Editing a minibinder against antibiotic biosynthesis monooxygenase

The target is antibiotic biosynthesis monooxygenase from a Rhodospirillaceae bacterium.

Target sequence: MQAAIATLTAKEGAVDDLLAVGQEMAAAVNANEPGCLSYEVFKGEEANTIVFVERYENEAATEAHRNSDHFKTIGARMGPFMAARPAVLRLSDE

Starting binder sequence: MSDYMERIESVEASVELLKDEDLEEFEIFQRVAKKAAALNAQVEALKREIEEEGASEEVREKLKEVNRKLIALQSRIVDVMFGR

Folding the sequences together gives this model.
């Protein structure tokens, strides 16, 4: 099992826009990625942050997520709302 | 008749201008990401209009080609954003 915790910091006033794009990503992942065990987005405790909490069956499922068209297209749409690059914590029980 | 080919070629020209930008610079990254989102919206509008109205095979093939270039740009954006 692999997991990721990705924290994204929005520009001032843009957190709701960033969250909306993140919710579109979650919907696409849940509809199209059978190897994704869970994919959720939250507002973080820190101002202007959102947090993705992701779990994948195995490395192949993690790779399928990163190679998917919806990751590329929806992911690219987050860029305009970001104040900084994401902080990503990658986790494995393997 | 529509000017689909002109619109598609305009999108292609815009993608070509952006594809070599240094996305490691965060301010450049943000500008490119914003332009790519606008171009994606234009491609999606073109797809819907062509599906409803119809277009020549040449127009359809050109849109597919340009969309692949746009997706390649979007792939670079997410690779820089999220790493590998």
């Amino acid at each position: 099992m692999q997991a990721a915790i990705a924290t994204l910091t929005a520009k001032e006033g843009a957190v709701d826009d960033l969250l909306a794009v993140g919710q579109e990503m979650a919907a696409a992942v849940n509809a199209n990625e059978p190897g994704c065990l869970s994919y959720e987005v939250f507002k973080g405790e820190e101002a202007n942050t959102i947090v993705f909490v992701e779990r994948y069956e195995n490395e192949a499922a993690t790779e399928a997520h990163r190679n998917s068209d919806h990751f590329k297209t929806i992911g690219a749409r987050m860029g305009p709302f970001m104040a900084a690059r994401p902080a990503v914590l990658r986790l494995s029980d393997e | 008749m529509s000017d689909y080919m002109e619109r598609i070629e305009s999108v292609e020209a815009s993608v070509e201008l952006l594809k070599d930008e240094d996305l490691e610079e965060f301010e450049i990254f943000q500008r490119v990401a914003k332009k790519a989102a606008a171009l994606n919206a234009q491609v999606e509008a073109l797809k819907r209009e062509i599906e409803e109205e119809g277009a020549s095979e040449e127009v359809r093939e050109k849109l597919k080609e340009v969309n692949r270039k746009l997706i390649a740009l979007q792939s670079r954006i997410v690779d820089v954003m999220f790493g590998r």

All structures and outcomes here are computed predictions rather than measurements, so real binding may differ.

1. The first candidate carries E24N, which is predicted to be neutral. Binder position 24 lies in a loop and hydrogen bonds to target R85 through its backbone. Asparagine keeps that bond, which probably explains why losing the negative charge matters little. A salt bridge also appears between binder R84 and target E63, without a net benefit. The starting design remains the parent sequence.

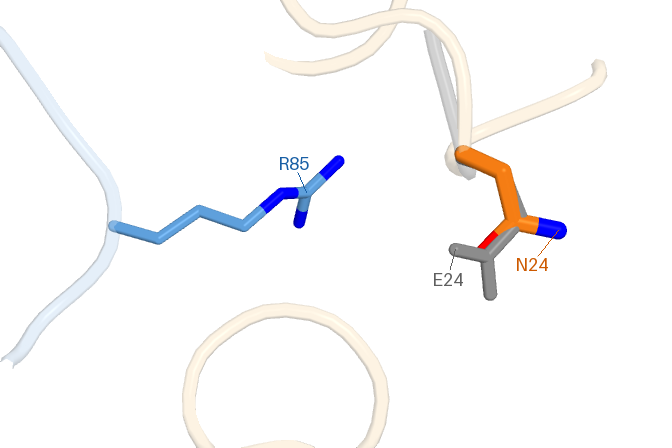
Binder edit E24N beside target R85, with the old side chain in gray, the new one in orange and the target in blue. These views use one predicted model apiece and draw its polar contacts as dashes; the text follows the consensus of the predictions, so the two can differ.

2. F26M and F29D are made together in helix 2, and the predicted effect is strongly negative. Binder F26 rests against target A83 and A84, whereas methionine sits against M82 and A84. Binder F29 covers target G79, but aspartate leaves that spot and only grazes target R85. Other contacts rearrange, and the binder's E24 loses its backbone bond. Glycine offers a bare stretch of helix for a nonpolar side chain to cover, so a short, charged replacement is plausibly a poor fit, though either edit could be responsible. Neither is kept.

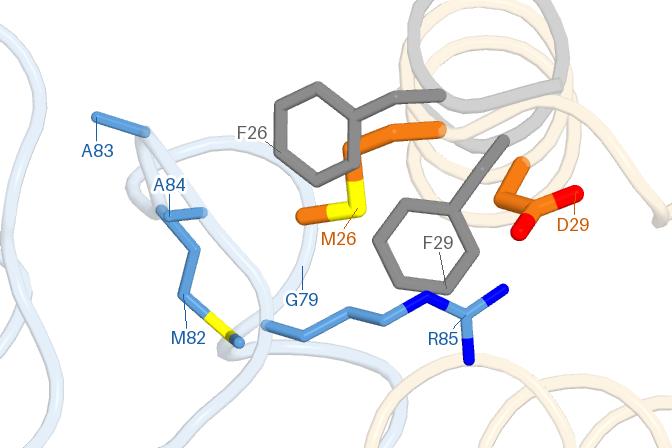
F26M and F29D on the binder, with target G79, M82, A83, A84 and R85.

3. With Q30D in helix 2 and I71M in helix 3, predicted affinity is essentially unchanged. Binder position 30 trades a hydrogen bond to the backbone of target M82 for a salt bridge with target K11, while binder K34 ends up near that same positive charge. Binder position 71 shifts its packing from target T73 to D69. These gains and losses may simply cancel, and the parent sequence stays as it is.

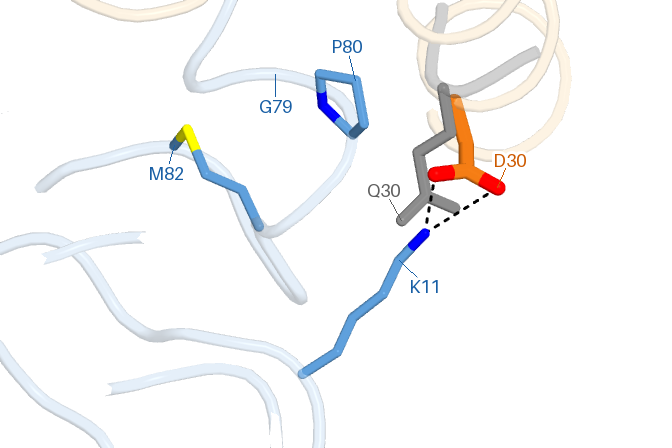
Binder edit Q30D among target K11, G79, P80 and M82.

4. The helix 3 pair S75T and F82Y is predicted to be deleterious. Threonine lies against target K72 as serine does, and tyrosine retains the ring's contacts with target F71 and P86 while also reaching V88. The contacts therefore do not explain the decline. A hydroxyl in a nonpolar patch could carry a desolvation cost, and beta-branched threonine is not ideal in a helix, but both ideas are conjecture. The pair is dropped.

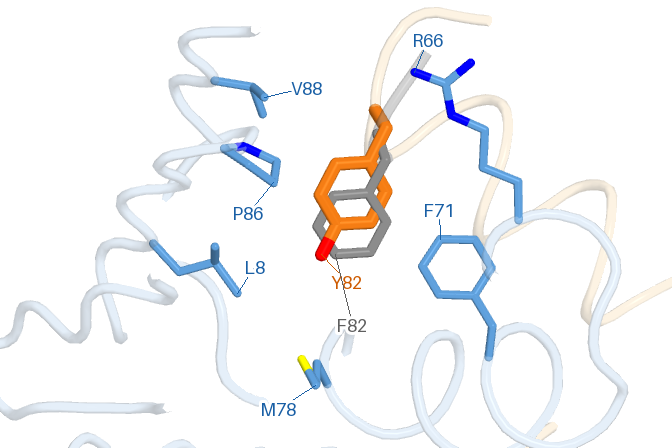
Binder edit F82Y with target L8, R66, F71, M78, P86 and V88.

5. Next come F29Q in helix 2 and Q74T in helix 3, and predicted affinity decreases sharply. In the parent sequence, F29 covers target G79 and Q74 lies across target T73 and A76, so both binder helices hold the same target helix. The candidate cannot be placed reliably on the target, leaving no new contacts to interpret. A polar residue at 29 and a shorter one at 74 may loosen that hold from both sides. Both edits are discarded.

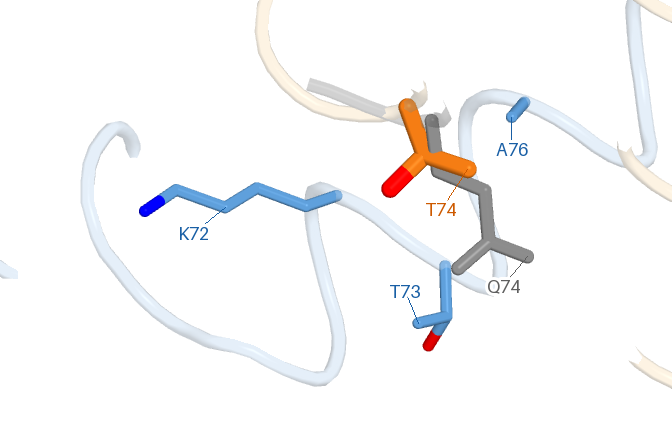
Binder edit Q74T alongside target K72, T73 and A76.

6. F26L and M81L put a leucine in each of helices 2 and 3, with a strongly negative predicted effect. Binder L26 has no consistent contact with the target, where phenylalanine reaches A83 and A84. Binder L81 still meets target M82 but gives up P86, and the backbone bond from binder E24 to target R85 disappears. Leucine is hydrophobic but reaches less far than either original residue, which suggests that length and shape matter here. The parent sequence is unchanged.

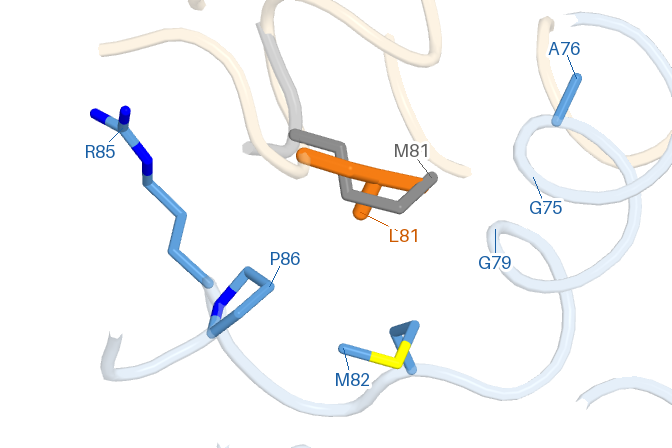
Binder edit M81L with target G75, A76, G79, M82, R85 and P86.

7. On its own, I77H in helix 3 is predicted to be highly deleterious. The binder's isoleucine sits against the methyl group of target A76, and with histidine no dependable bound arrangement emerges. Because this is a single edit, the loss can be assigned to position 77. The likely reason is that a small nonpolar surface suits an aliphatic partner much better than a rigid, polar ring. I77 stays.

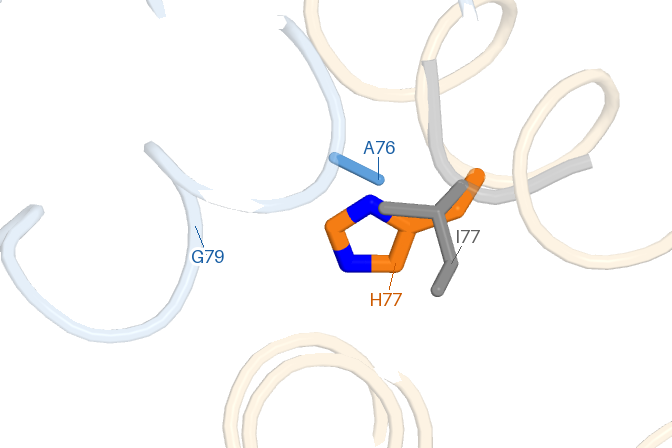
Binder edit I77H near target A76 and G79.

8. Combining F26E and Q30L in helix 2 gives a large decrease in predicted affinity. Binder E26 contacts target A84 and R85 and hydrogen bonds to the R85 backbone. Binder L30 spreads over target M82, A83 and A84, but cannot make glutamine's hydrogen bond. Meanwhile, binder F29 moves from target G79 to R85, binder A33 leaves target P80, and binder Q74 leaves target T73. The new contacts apparently fail to compensate for the lost ring and the shifted packing, and neither edit goes forward.

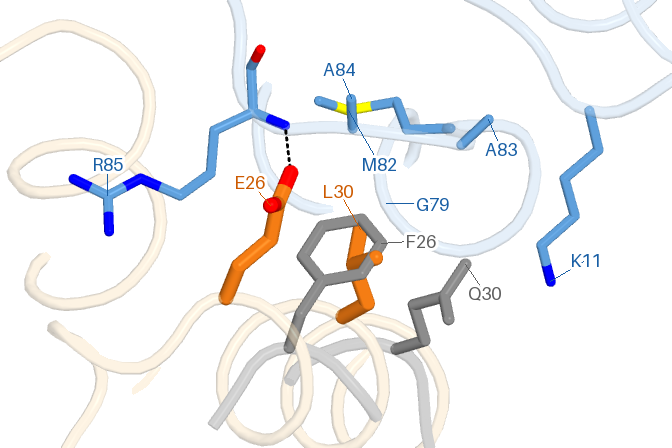
F26E and Q30L on the binder, with target K11, G79, M82, A83, A84 and R85.

9. V80A, near the end of helix 3, is predicted to be beneficial. Binder position 80 makes a backbone hydrogen bond to target R85 both before and after, so that contact offers no explanation. One possibility is that removing a beta-branched side chain helps the helix hold its backbone in a suitable position. This candidate becomes the parent sequence.

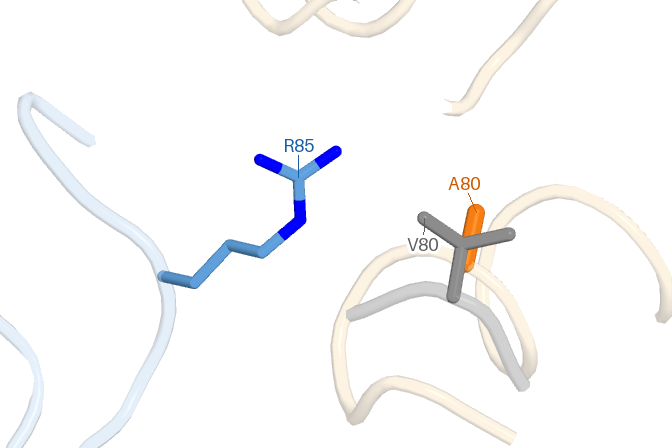
Binder edit V80A next to target R85.

10. For Q74N with I77K, both in helix 3, the predicted effect is strongly negative. The original residues share target A76, and binder Q74 also touches target T73. After the edits, the binder's placement is too uncertain to assign contacts. Together with I77H, this suggests that polar or charged residues are unwelcome at 77, although shortening residue 74 may contribute too. The parent sequence still carries only V80A.

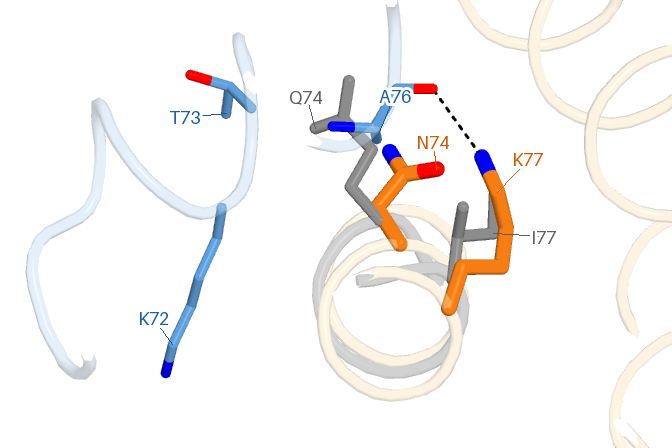
Q74N and I77K on the binder, opposite target K72, T73 and A76.

11. When K34R in helix 2 is paired with I77V in helix 3, predicted affinity decreases. Arginine maintains the contact with target P80 but brings its positive charge close to target K11. Valine still reaches target A76, while binder I71 loses touch with target T73. Charge repulsion and thinner packing are both reasonable explanations, and this candidate cannot separate them. It is set aside.

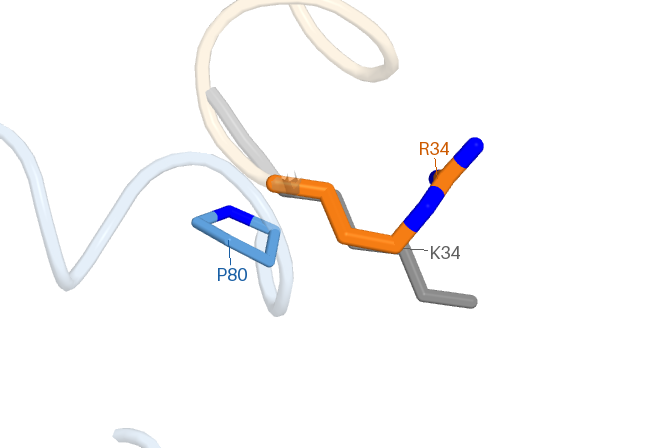
Binder edit K34R beside target P80.

12. S75G and A80Y, both in helix 3, have a positive predicted effect. Glycine retains only a glancing contact with target K72. Tyrosine preserves the backbone bond to target R85 and adds packing against it, plausibly because an aromatic ring makes a good surface for arginine. Binder F26 gains target M82, and binder Q30 gains hydrogen bonds to target K11 and the G79 backbone, while binder L23 and E24 lose their backbone bonds to R85. Neither edit can be credited alone, and both enter the parent sequence.

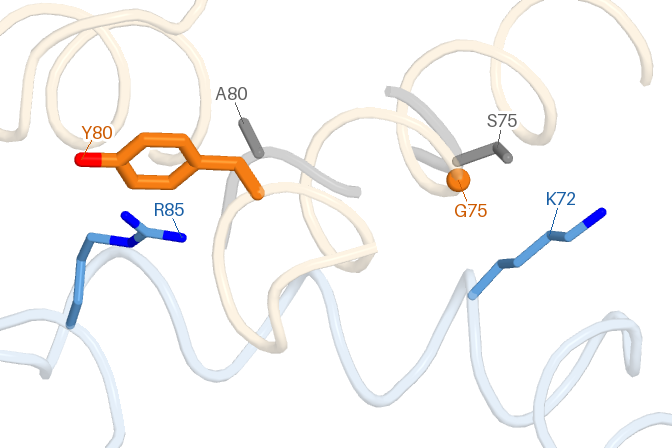
A80Y and S75G on the binder, with target R85 and K72.

13. The candidate with F26L in helix 2 and Q74E in helix 3 is predicted to be deleterious. In the parent sequence, F26 spans the target loop from M82 to R85, whereas leucine merely brushes A83. Glutamate keeps the packing against target K72, T73 and A76 and adds a hydrogen bond to T73. However, binder Q30 loses its bonds to target K11 and G79, and binder I71 leaves T73. As in candidate 6, poor coverage of the loop by leucine is a likely contributor. Both edits are dropped.

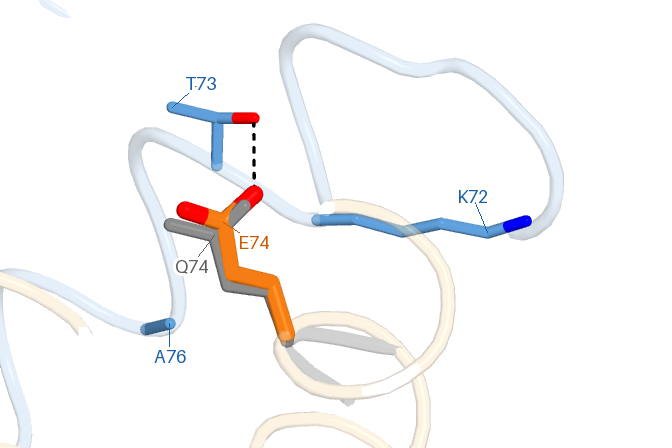
Binder edit Q74E facing target K72, T73 and A76.

14. With F29M in helix 2 and R84I in the binder's C-terminal loop, predicted affinity increases. Methionine touches target G79 and M82 more lightly than phenylalanine does, and binder M81 takes up contact with G79 as binder A33 loses it. Binder R84 has a salt bridge to target E63 but also lies against the positively charged target R66. Isoleucine gives up both charge interactions and nestles against target R66 and F71. Relieving repulsion and adding nonpolar contact may outweigh the lost bridge and the loss of binder Q30's bond to target K11, though the edits are not tested separately. Both join the parent sequence.

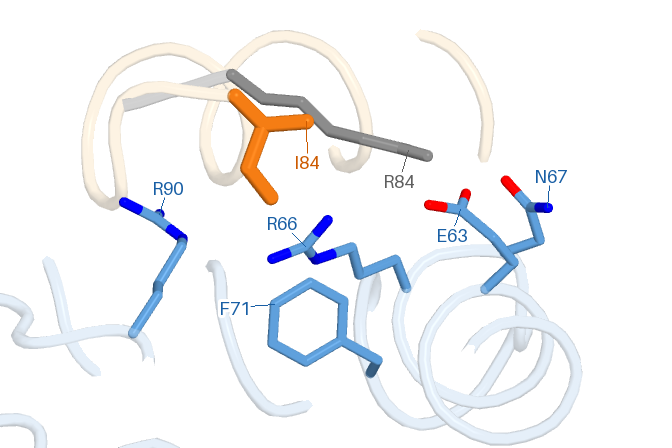
Binder edit R84I with target E63, R66, N67, F71 and R90.

15. G75Q and I77V are introduced in helix 3, and the predicted effect is negative. Glutamine lies along target K72 and hydrogen bonds to it, and valine remains on target A76. Farther along, binder M81 loses target G79, and binder I84 loses target R66 and F71. A larger residue at 75 or a smaller one at 77 may shift the helix enough to disengage the end of the chain. The parent sequence is retained.

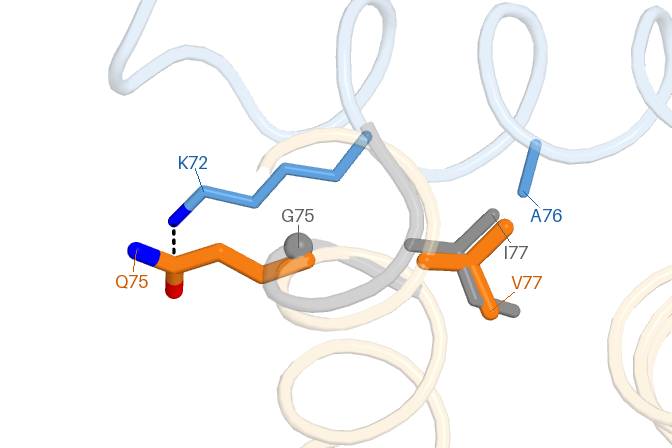
G75Q and I77V on the binder, beside target K72 and A76.

16. A33K in helix 2 with I71E in helix 3 is predicted to be severely deleterious. In the parent sequence, the small A33 fits against target P80, and I71 lies over target D69, K72 and T73. The candidate yields no trustworthy complex, so any explanation is tentative. Lysine may be too large for the space beside the proline, and glutamate may be repelled by D69. Neither edit is adopted.

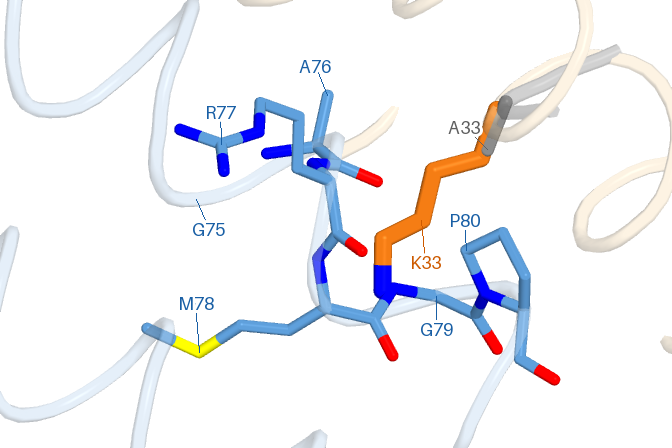
Binder edit A33K, laid onto the parent sequence's pose, with target residues G75 through P80.

The best design overall is candidate 14, which differs from the start by F29M, S75G, V80Y and R84I. Its predicted improvement over the start is large, and its interface is modelled with confidence.

Final binder sequence: MSDYMERIESVEASVELLKDEDLEEFEIMQRVAKKAAALNAQVEALKREIEEEGASEEVREKLKEVNRKLIALQGRIVDYMFGI

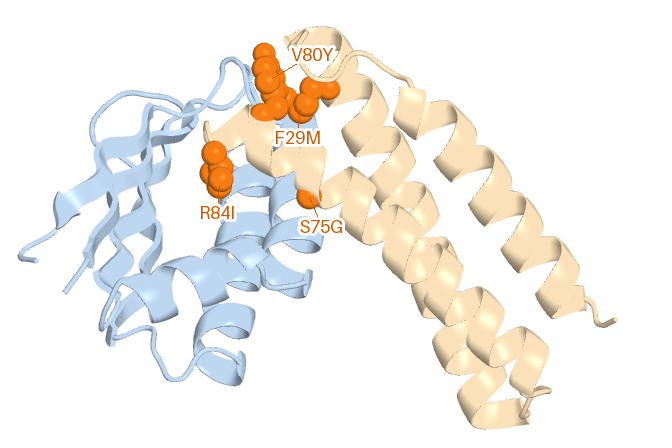
The whole final complex, with the target in pale blue, the binder in pale orange and side chains that differ from the start as orange spheres.

Against this target, the predictions favor close, mostly nonpolar coverage of the helical surface from F71 to P80 and the loop from M82 to P86. On binder helix 2, that means phenylalanine at 26 across the loop, a nonpolar residue such as methionine or phenylalanine at 29, and probably a small one at 33 beside target P80. Binder Q30 supplies hydrogen bonds to the target backbone, although aspartate is tolerated there alongside I71M.

On binder helix 3, the favored pattern is a hydrophobic residue at 71, glutamine at 74 and isoleucine at 77 over target A76. Binder V78, which is never edited, sits centrally, with M81 and F82 extending the nonpolar surface. Glycine at 75 is favored together with tyrosine at 80 against target R85, and isoleucine at 84, against target R66 and F71, is favored together with M29.

The predictions argue against polar or charged residues at binder positions 29 and 77, replacing the ring at 26, and charging 33 and 71 together. Of these, only I77H is tested alone. They also caution against judging an edit by one new hydrogen bond, since several candidates gain one, lose packing elsewhere and end up with lower predicted affinity.